User: The target is a WXG100 family type VII secretion target protein from Glycomyces.

Target sequence: MASTAEIKAQIQSAIEQVNEAAASLGNAQSQTDTAIGTGAGATQETSSSLPGEALGQWQQAKERLEEALNLYQAGAETFEQYINTI

Starting nanobody, numbered sequentially: EVQLQASGGGLVQAGGSLRLSCAASGRTFGIFNTAWFRQAPGKEREFVTAISRKTGTTSYTDSVKGRFTISRDNAKNTVYLEMNSLKPEDTAVYYCATSVLVSILRARSESGIDYWGQGTQVTVSS

Predicted starting complex, target first:
Amino acid sequence: MASTAEIKAQIQSAIEQVNEAAASLGNAQSQTDTAIGTGAGATQETSSSLPGEALGQWQQAKERLEEALNLYQAGAETFEQYINTI
Amino acid sequence: EVQLQASGGGLVQAGGSLRLSCAASGRTFGIFNTAWFRQAPGKEREFVTAISRKTGTTSYTDSVKGRFTISRDNAKNTVYLEMNSLKPEDTAVYYCATSVLVSILRARSESGIDYWGQGTQVTVSS
Repeated sequence: MASTAEIKAQIQSAIEQVNEAAASLGNAQSQTDTAIGTGAGATQETSSSLPGEALGQWQQAKERLEEALNLYQAGAETFEQYINTI
Repeated sequence: EVQLQASGGGLVQAGGSLRLSCAASGRTFGIFNTAWFRQAPGKEREFVTAISRKTGTTSYTDSVKGRFTISRDNAKNTVYLEMNSLKPEDTAVYYCATSVLVSILRARSESGIDYWGQGTQVTVSS
């Protein structure tokens, strides 16, 4: 049987684990920006539509990363709200 | 690697208003919270308000609720503090600060802050 203090400590540990995940996704977002820039620079003179399609797919990946980062922060805030109710 | 530029301070009469800005530059991708702290002469630096970068959740110390409003413009990496109904006890150096922790509650204490700006003076005369 876990005490209230023990439950709060475990939730705070989970928030710290999510913080590590959030930091990693932020780095991935930065790396995605770099890759998009490199790919766009390499394909300025093409008549093919394939580079634009690939860059669009990577832009979508970056948008999904932003959504995930929002949920990480929202989840941490919700757990902090819960901690204050117990 | 984050630089914070606070601006907008000045001298104002009691009941007046000021708007502070905090512009972040550098490696801002890891910033989750921006906070304002203040330090009056002879007192310890204290928390004023904070905002979550991703969710927009806000937190205020009791003495400023209803008078101060924090807001953000993520496209400009800038956070604003609108201060209305200013009182002489609001006189302080105001510091913007950022946290790389997702918890806005951690941004309420200096131990949760990773980067500090240089501060801007707010003086409220009677």

Expert: Every structure and binding outcome here is computed, and none is measured.

User: The binder's Ser103, in CDR3, hydrogen-bonds to the target's Glu80. What does S103T do?

Expert: The mutant ranks worse than the starting design, which remains the reference. Its placement on the target is uncertain. Threonine keeps the hydroxyl and adds only a methyl, so the cause is unclear.

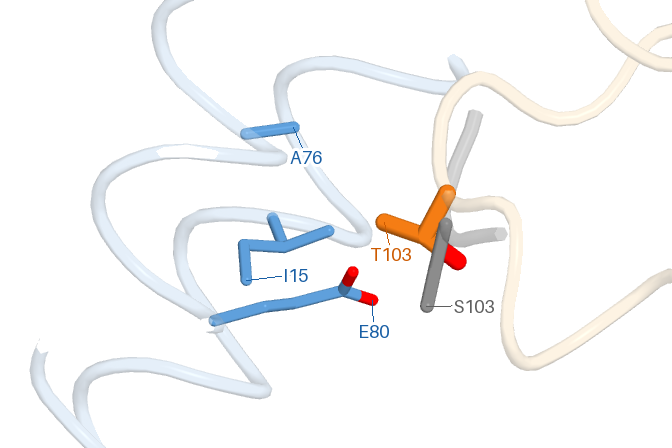
S103T near the target's Ile15, Ala76 and Glu80, with the old side chain gray, the new one orange and target residues blue. Each close-up shows one of several predicted models, with close polar atoms joined by dashes; the text follows the consensus of the predictions, so the two can differ.

User: In CDR2, Ser52 hydrogen-bonds to the target's Glu77. How about S52D?

Expert: Predicted affinity falls, and no reliable binding mode emerges. Aspartate probably puts a negative charge beside the glutamate, where serine offers a hydrogen-bond donor.

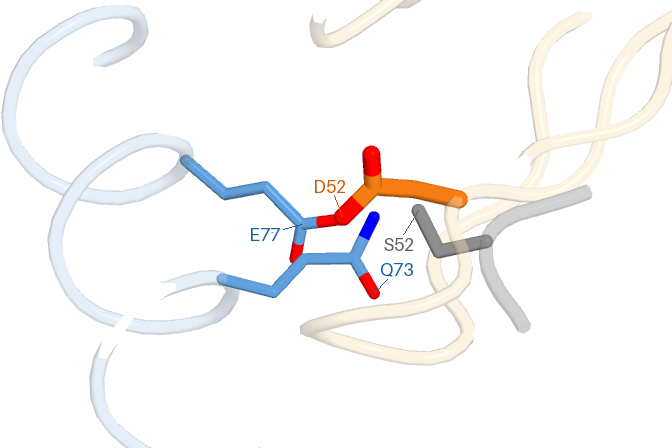
S52D laid onto the reference pose, with the target's Gln73 and Glu77.

User: What about R53T, T55N and L105W together? The binder's Arg53 grazes the target's Gln73, Thr55 lies against Gln73 and Ala74 and hydrogen-bonds to Glu77, and Leu105 rests on Glu80.

Expert: This is a poorer predicted binder, with no dependable docking. Disturbing Thr55's bond could matter, but the substitutions cannot be judged separately.

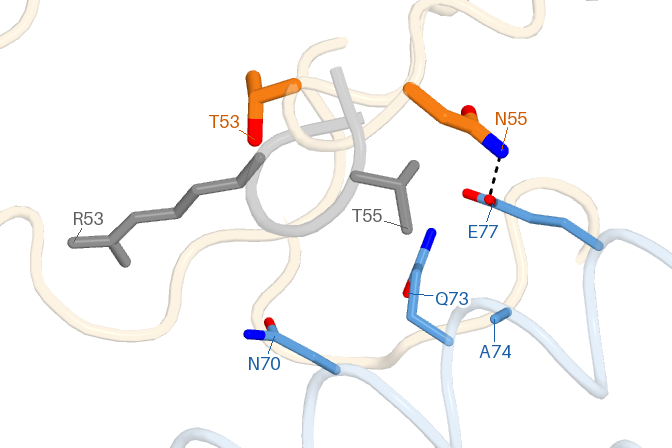
T55N and R53T with the target's Asn70, Gln73, Ala74 and Glu77.

User: Val102 in CDR3 sits against the target's Asn19 and Ala76, and its backbone hydrogen-bonds to Asn19 and Gln73. What happens with V102A?

Expert: It scores below the reference and has no settled position. Alanine could make the same backbone bonds, so the likely cost is the lost nonpolar bulk between the target's helices.

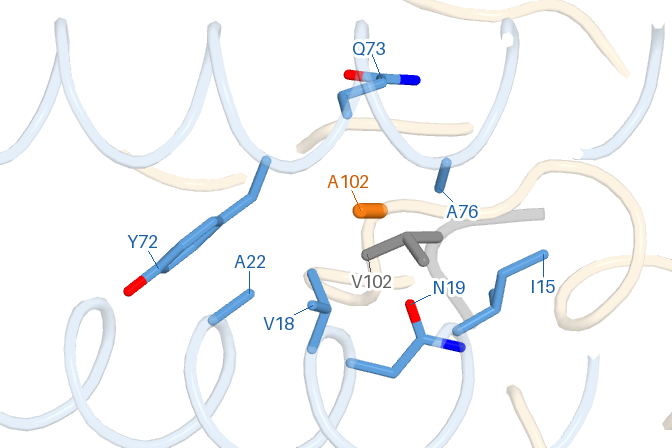
V102A amid the target's Val18, Asn19, Tyr72, Gln73 and Ala76.

User: And N33H in CDR1, where asparagine hydrogen-bonds to the target's Gln73?

Expert: That brings a predicted loss, with the complex too uncertain to read. The rigid ring may fit poorly beside Gln73.

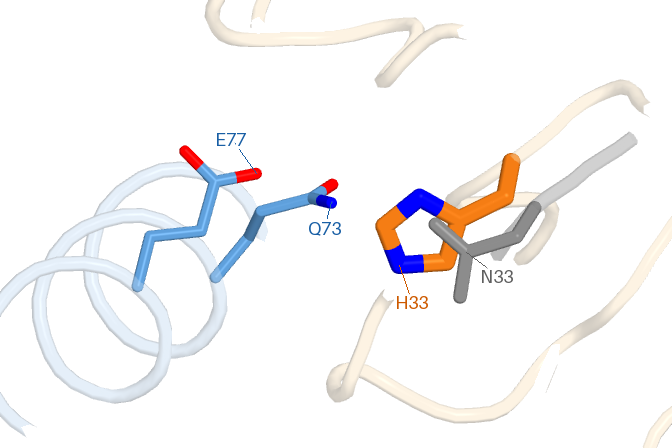
N33H beside the target's Gln73 and Glu77.

User: Suppose N33I, S52P and L105V are combined. The old residues bond to the target's Gln73, bond to Glu77 and lean on Glu80, respectively.

Expert: The mutant ranks worse and finds no convincing placement. Proline cannot donate a bond to Glu77 and may distort CDR2, though any of the three could be responsible.

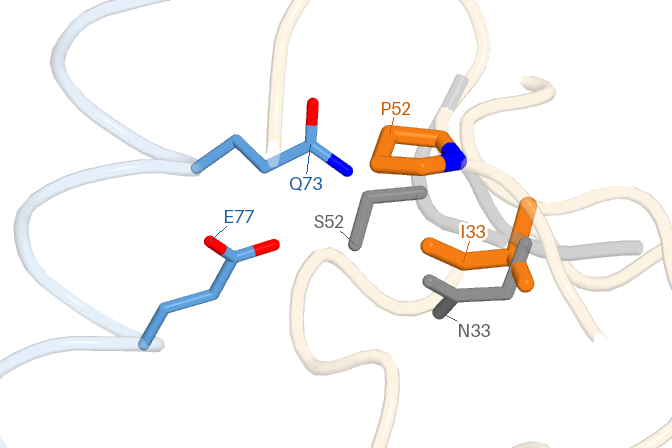
S52P and N33I with the target's Gln73 and Glu77.

User: What about N33I, V100S and S103T? Asn33 and Ser103 bond to the target's Gln73 and Glu80, while Val100 only brushes Asn19.

Expert: The result is a large predicted gain, and this mutant becomes the reference. The binder's Thr103 keeps the Glu80 bond and nestles against the target's Ala76, Glu77 and Glu80. Ser100 bonds to Asn19 through its backbone, and Ile33 hardly meets Gln73. Elsewhere, the binder's Arg106 gains contact with Ile15 and a salt bridge to Glu80, and Thr55 adds a backbone bond to Gln73.

CDR3 may be seated better overall. Since S103T alone is a predicted loss, its effect seems to depend on its partners, and no single substitution can take the credit.

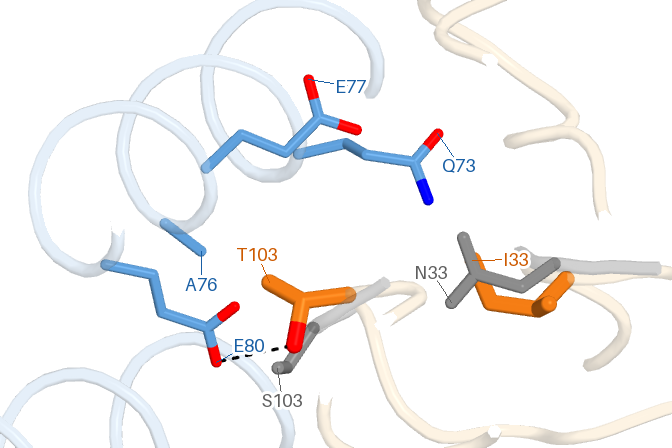
S103T and N33I with the target's Gln73, Ala76, Glu77 and Glu80.

User: That Arg106 also hydrogen-bonds to the target's Gln12, besides reaching Ile15 and Glu80. How does R106K fare?

Expert: It ranks about level, so the reference stays. Lysine only skims Gln12 and Glu80, while the binder's Val102 regains a contact with Ala76. Arginine's network apparently adds little that is essential.

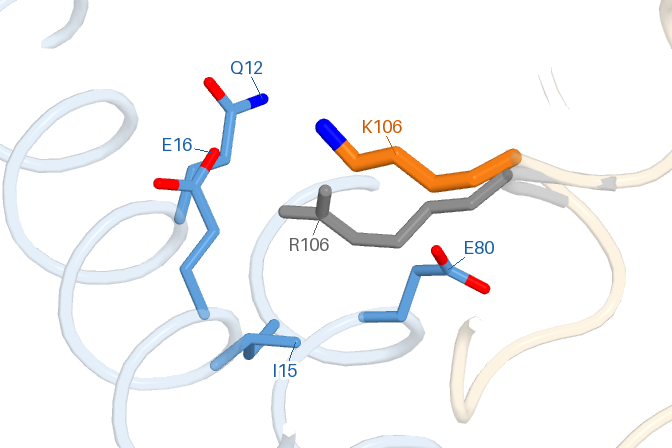
R106K near the target's Gln12, Ile15, Glu16 and Glu80.

User: Lys54 in CDR2 forms a salt bridge with the target's Glu66 and runs along Leu69, Asn70 and Gln73. What does K54Y do?

Expert: Predicted affinity rises, and Tyr54 is carried into the new reference. The ring lies over Glu66, Leu69 and Asn70, with the backbone bonds to Asn70 and Gln73 intact. The binder's Phe32 picks up Ala23, although Arg106 lets go of Ile15 and its Glu80 salt bridge. Covering this helix surface with a broad ring is probably worth more than lysine's exposed charge pair.

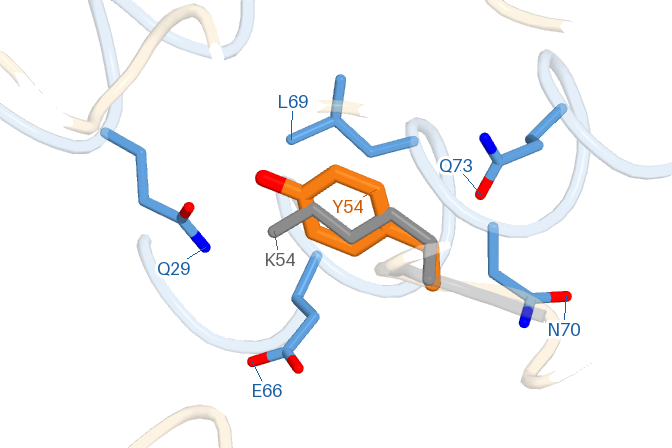
K54Y with the target's Gln29, Glu66, Leu69, Asn70 and Gln73.

User: What if CDR3 takes V102S, T103Y and L105Y? Val102 contacts the target's Asn19, Gln73 and Ala76, Thr103 spans Ala76, Glu77 and Glu80, and Leu105 touches Glu80.

Expert: The mutant scores far below the reference. Ser102 makes only faint contact, and the backbone bonds at binder positions 100 and 102 disappear. Both tyrosines reach Glu80, Tyr105 with a backbone bond, but position 103 loses its hydrogen bond and its contact with Ala76 and Glu77. Shrinking one residue while enlarging its neighbor plausibly unseats the loop.

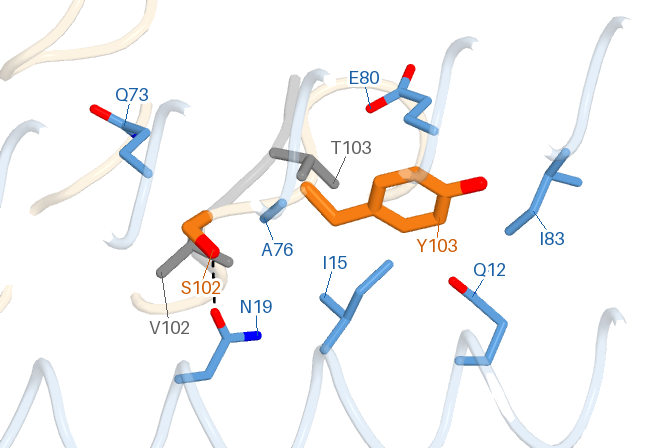
V102S and T103Y with the target's Asn19, Gln73, Ala76 and Glu80.

User: How about S52N, T55N and T103K? Ser52 and Thr55 bond to the target's Glu77, and Thr103 to Glu80.

Expert: Predicted affinity falls sharply, and the model cannot place the binder reliably. All three short hydroxyl side chains go at once, which may spoil the close fit around these glutamates despite lysine's complementary charge.

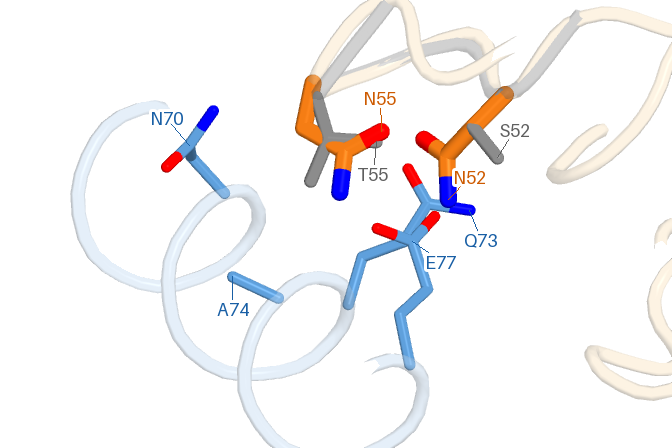
T55N and S52N laid onto the reference pose, with the target's Asn70, Gln73, Ala74 and Glu77.

User: The binder's Arg53 has just a glancing contact with the target's Gln73. What about R53K?

Expert: There is no real predicted change, and the reference keeps arginine. Lysine is equally peripheral, which probably explains the tolerance.

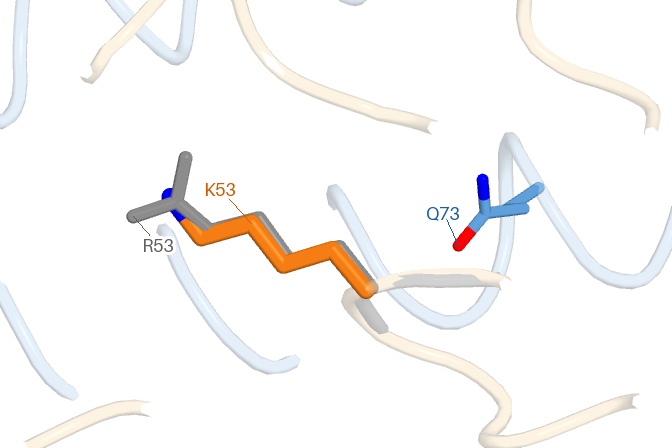
R53K beside the target's Gln73.

User: Consider F32H, T55Q and T57N. Phe32 covers the target's Ala22, Ala23 and Leu69, and both threonines hydrogen-bond to Glu77.

Expert: That makes a much poorer predicted binder. His32 keeps Ala22 but loses Ala23 and Leu69, Gln55 bonds to the backbone of Ala74, and Asn57 scarcely reaches Glu77. The binder's Ser52 loses its Glu77 bond too, and a new one from Ile104's backbone evidently does not compensate. Both the thinner nonpolar cover and the dismantled hydroxyl cluster could contribute.

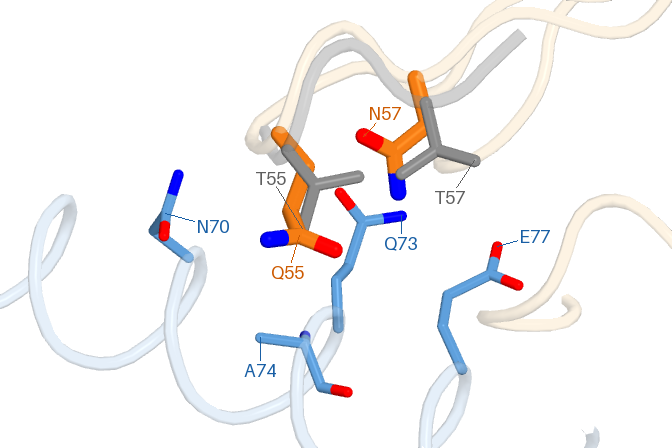
T55Q and T57N with the target's Asn70, Gln73, Ala74 and Glu77.

User: What does S52Q do alone, given that serine touches the target's Gln73 and bonds to Glu77?

Expert: It ranks worse. Glutamine preserves those contacts, but the binder's Thr55 loses its bonds to Gln73 and Glu77. The longer side chain seems to displace its neighbor, suggesting that size matters here as well as bonding ability.

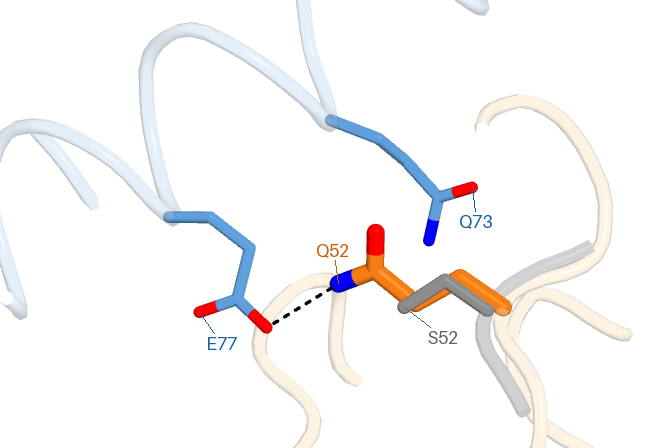
S52Q with the target's Gln73 and Glu77.

User: And T55D? Threonine fits against the target's Gln73, Ala74 and Glu77, bonding to Gln73 by its backbone and to Glu77 as well.

Expert: The predicted loss is large. Asp55 touches Asn70, Gln73 and Ala74 but makes neither bond, and the binder's Thr57 also comes away from Glu77. Repulsion between the carboxylates probably disrupts the cluster.

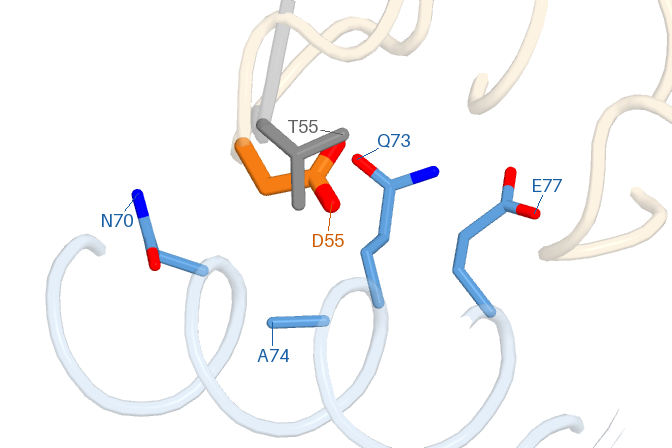
T55D with the target's Asn70, Gln73, Ala74 and Glu77.

User: What happens with I33H, T55K and T103R? Ile33 brushes the target's Gln73, while the threonines bond to Glu77 and Glu80.

Expert: The mutant ranks far worse, without a trustworthy bound arrangement. Positive charges might seem suited to glutamates, but these long side chains may not fit where threonine does. His33, unfavorable alone in the starting design, could also be involved.

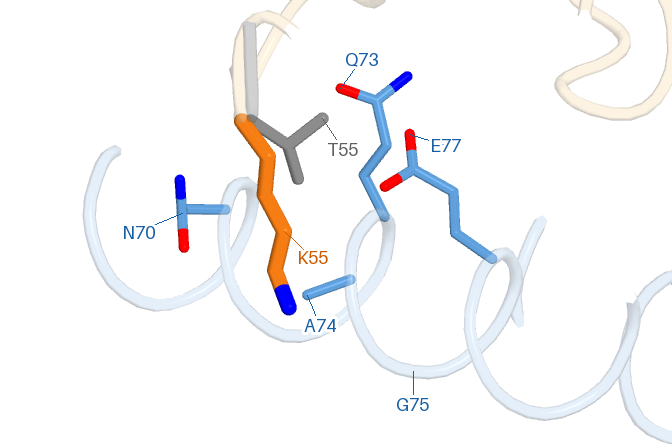
T55K laid onto the reference pose, with the target's Asn70, Gln73, Ala74 and Glu77.

User: How do R53L, Y54L and L105A fare? Arg53 grazes the target's Gln73, Tyr54 covers Glu66, Leu69 and Asn70, and Leu105 rests on Glu80.

Expert: They score well below the reference, and the docking is unresolved. Leu54 offers neither tyrosine's ring nor lysine's charge, and Ala105 offers little surface, but their individual effects are unknown.

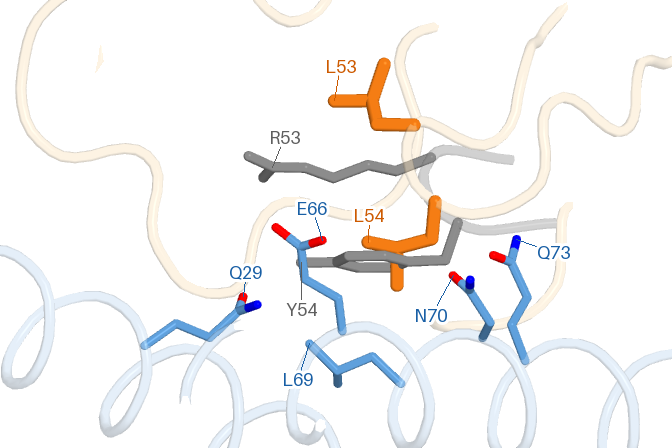
Y54L and R53L with the target's Glu66, Leu69, Asn70 and Gln73.

User: What about V102I, where valine meets the target's Asn19 and Ala76 and makes backbone bonds to Asn19 and Gln73?

Expert: It is a better predicted binder and becomes the reference. Isoleucine retains those contacts and extends its side chain to Val18, Tyr72 and Gln73. The binder's Tyr54 also gains contact with Gln73, and Arg106 with Ile15. The extra carbon likely fills space between the helices, consistent with the predicted loss for alanine.

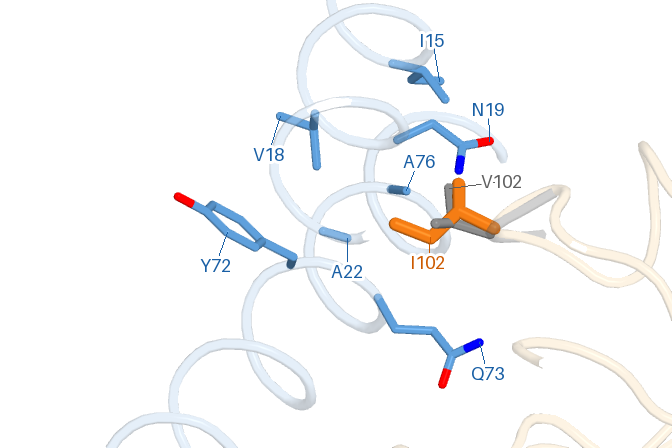
V102I amid the target's Val18, Asn19, Tyr72, Gln73 and Ala76.

User: And F32Y, R53N and L101M? Phe32 lies over the target's Ala22, Ala23 and Leu69, while Arg53 and Leu101 only skim Gln73 and Asn19.

Expert: Predicted affinity drops steeply. Tyr32 hydrogen-bonds to the backbone of Ala22 and Ala23 but gives up the snug contact with Ala23 and Leu69. Asn53 and Met101 stay peripheral. A hydroxyl intruding on a nonpolar patch is a plausible cause, though no mutant isolates it.

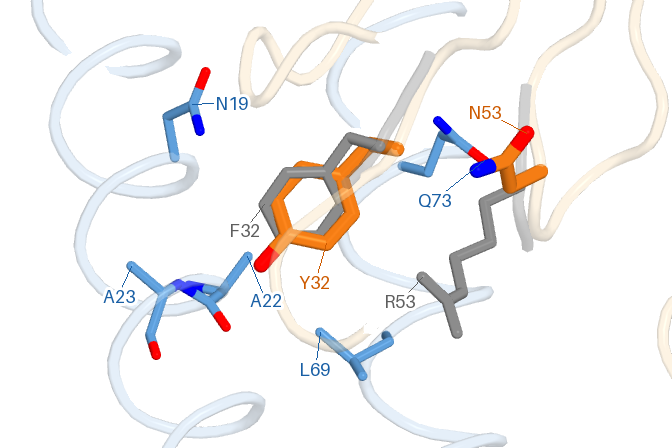
F32Y and R53N with the target's Ala22, Ala23, Leu69 and Gln73.

User: Which design is best overall?

Expert: It is the one carrying N33I, K54Y, V100S, V102I and S103T, which ranks far better than the start and has a confidently predicted interface.

Its sequence is: EVQLQASGGGLVQAGGSLRLSCAASGRTFGIFITAWFRQAPGKEREFVTAISRYTGTTSYTDSVKGRFTISRDNAKNTVYLEMNSLKPEDTAVYYCATSSLITILRARSESGIDYWGQGTQVTVSS

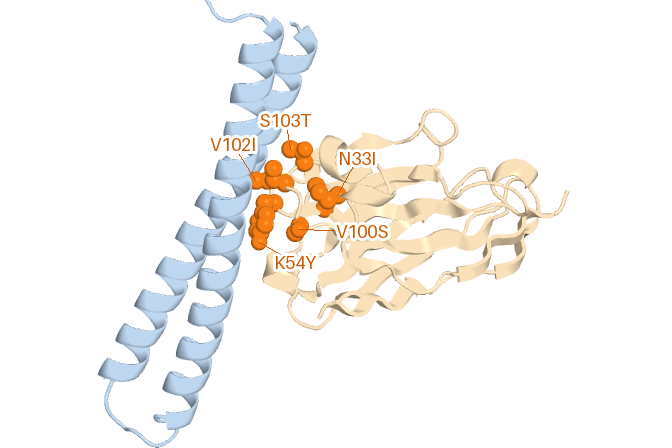
The whole final complex, with the target pale blue, the binder pale orange and the side chains that differ from the start as orange spheres.

User: What does this target want from a binder?

Expert: The predictions favor close nonpolar cover of its helices. Binder position 102 does best with isoleucine, which reaches the target's Val18, Tyr72 and Ala76 while its backbone bonds to Asn19 and Gln73. Tyrosine at 54 suits the stretch from Glu66 to Gln73. Phenylalanine at 32 appears to suit Ala22, Ala23 and Leu69, although its replacements occur only in combinations.

Around the target's glutamates, the predictions favor short hydroxyl side chains: the binder's Ser52, Thr55 and Thr57 for Glu77, and Thr103 for Glu80, the last supported only alongside Ile33 and Ser100. Binder positions 53 and 106 accept either arginine or lysine.

They disfavor acidic residues facing Glu77, a longer side chain at binder position 52 and a smaller one at 102. Mutants that put long basic residues in place of the threonines also rank poorly, so a complementary charge seems no substitute for a close fit.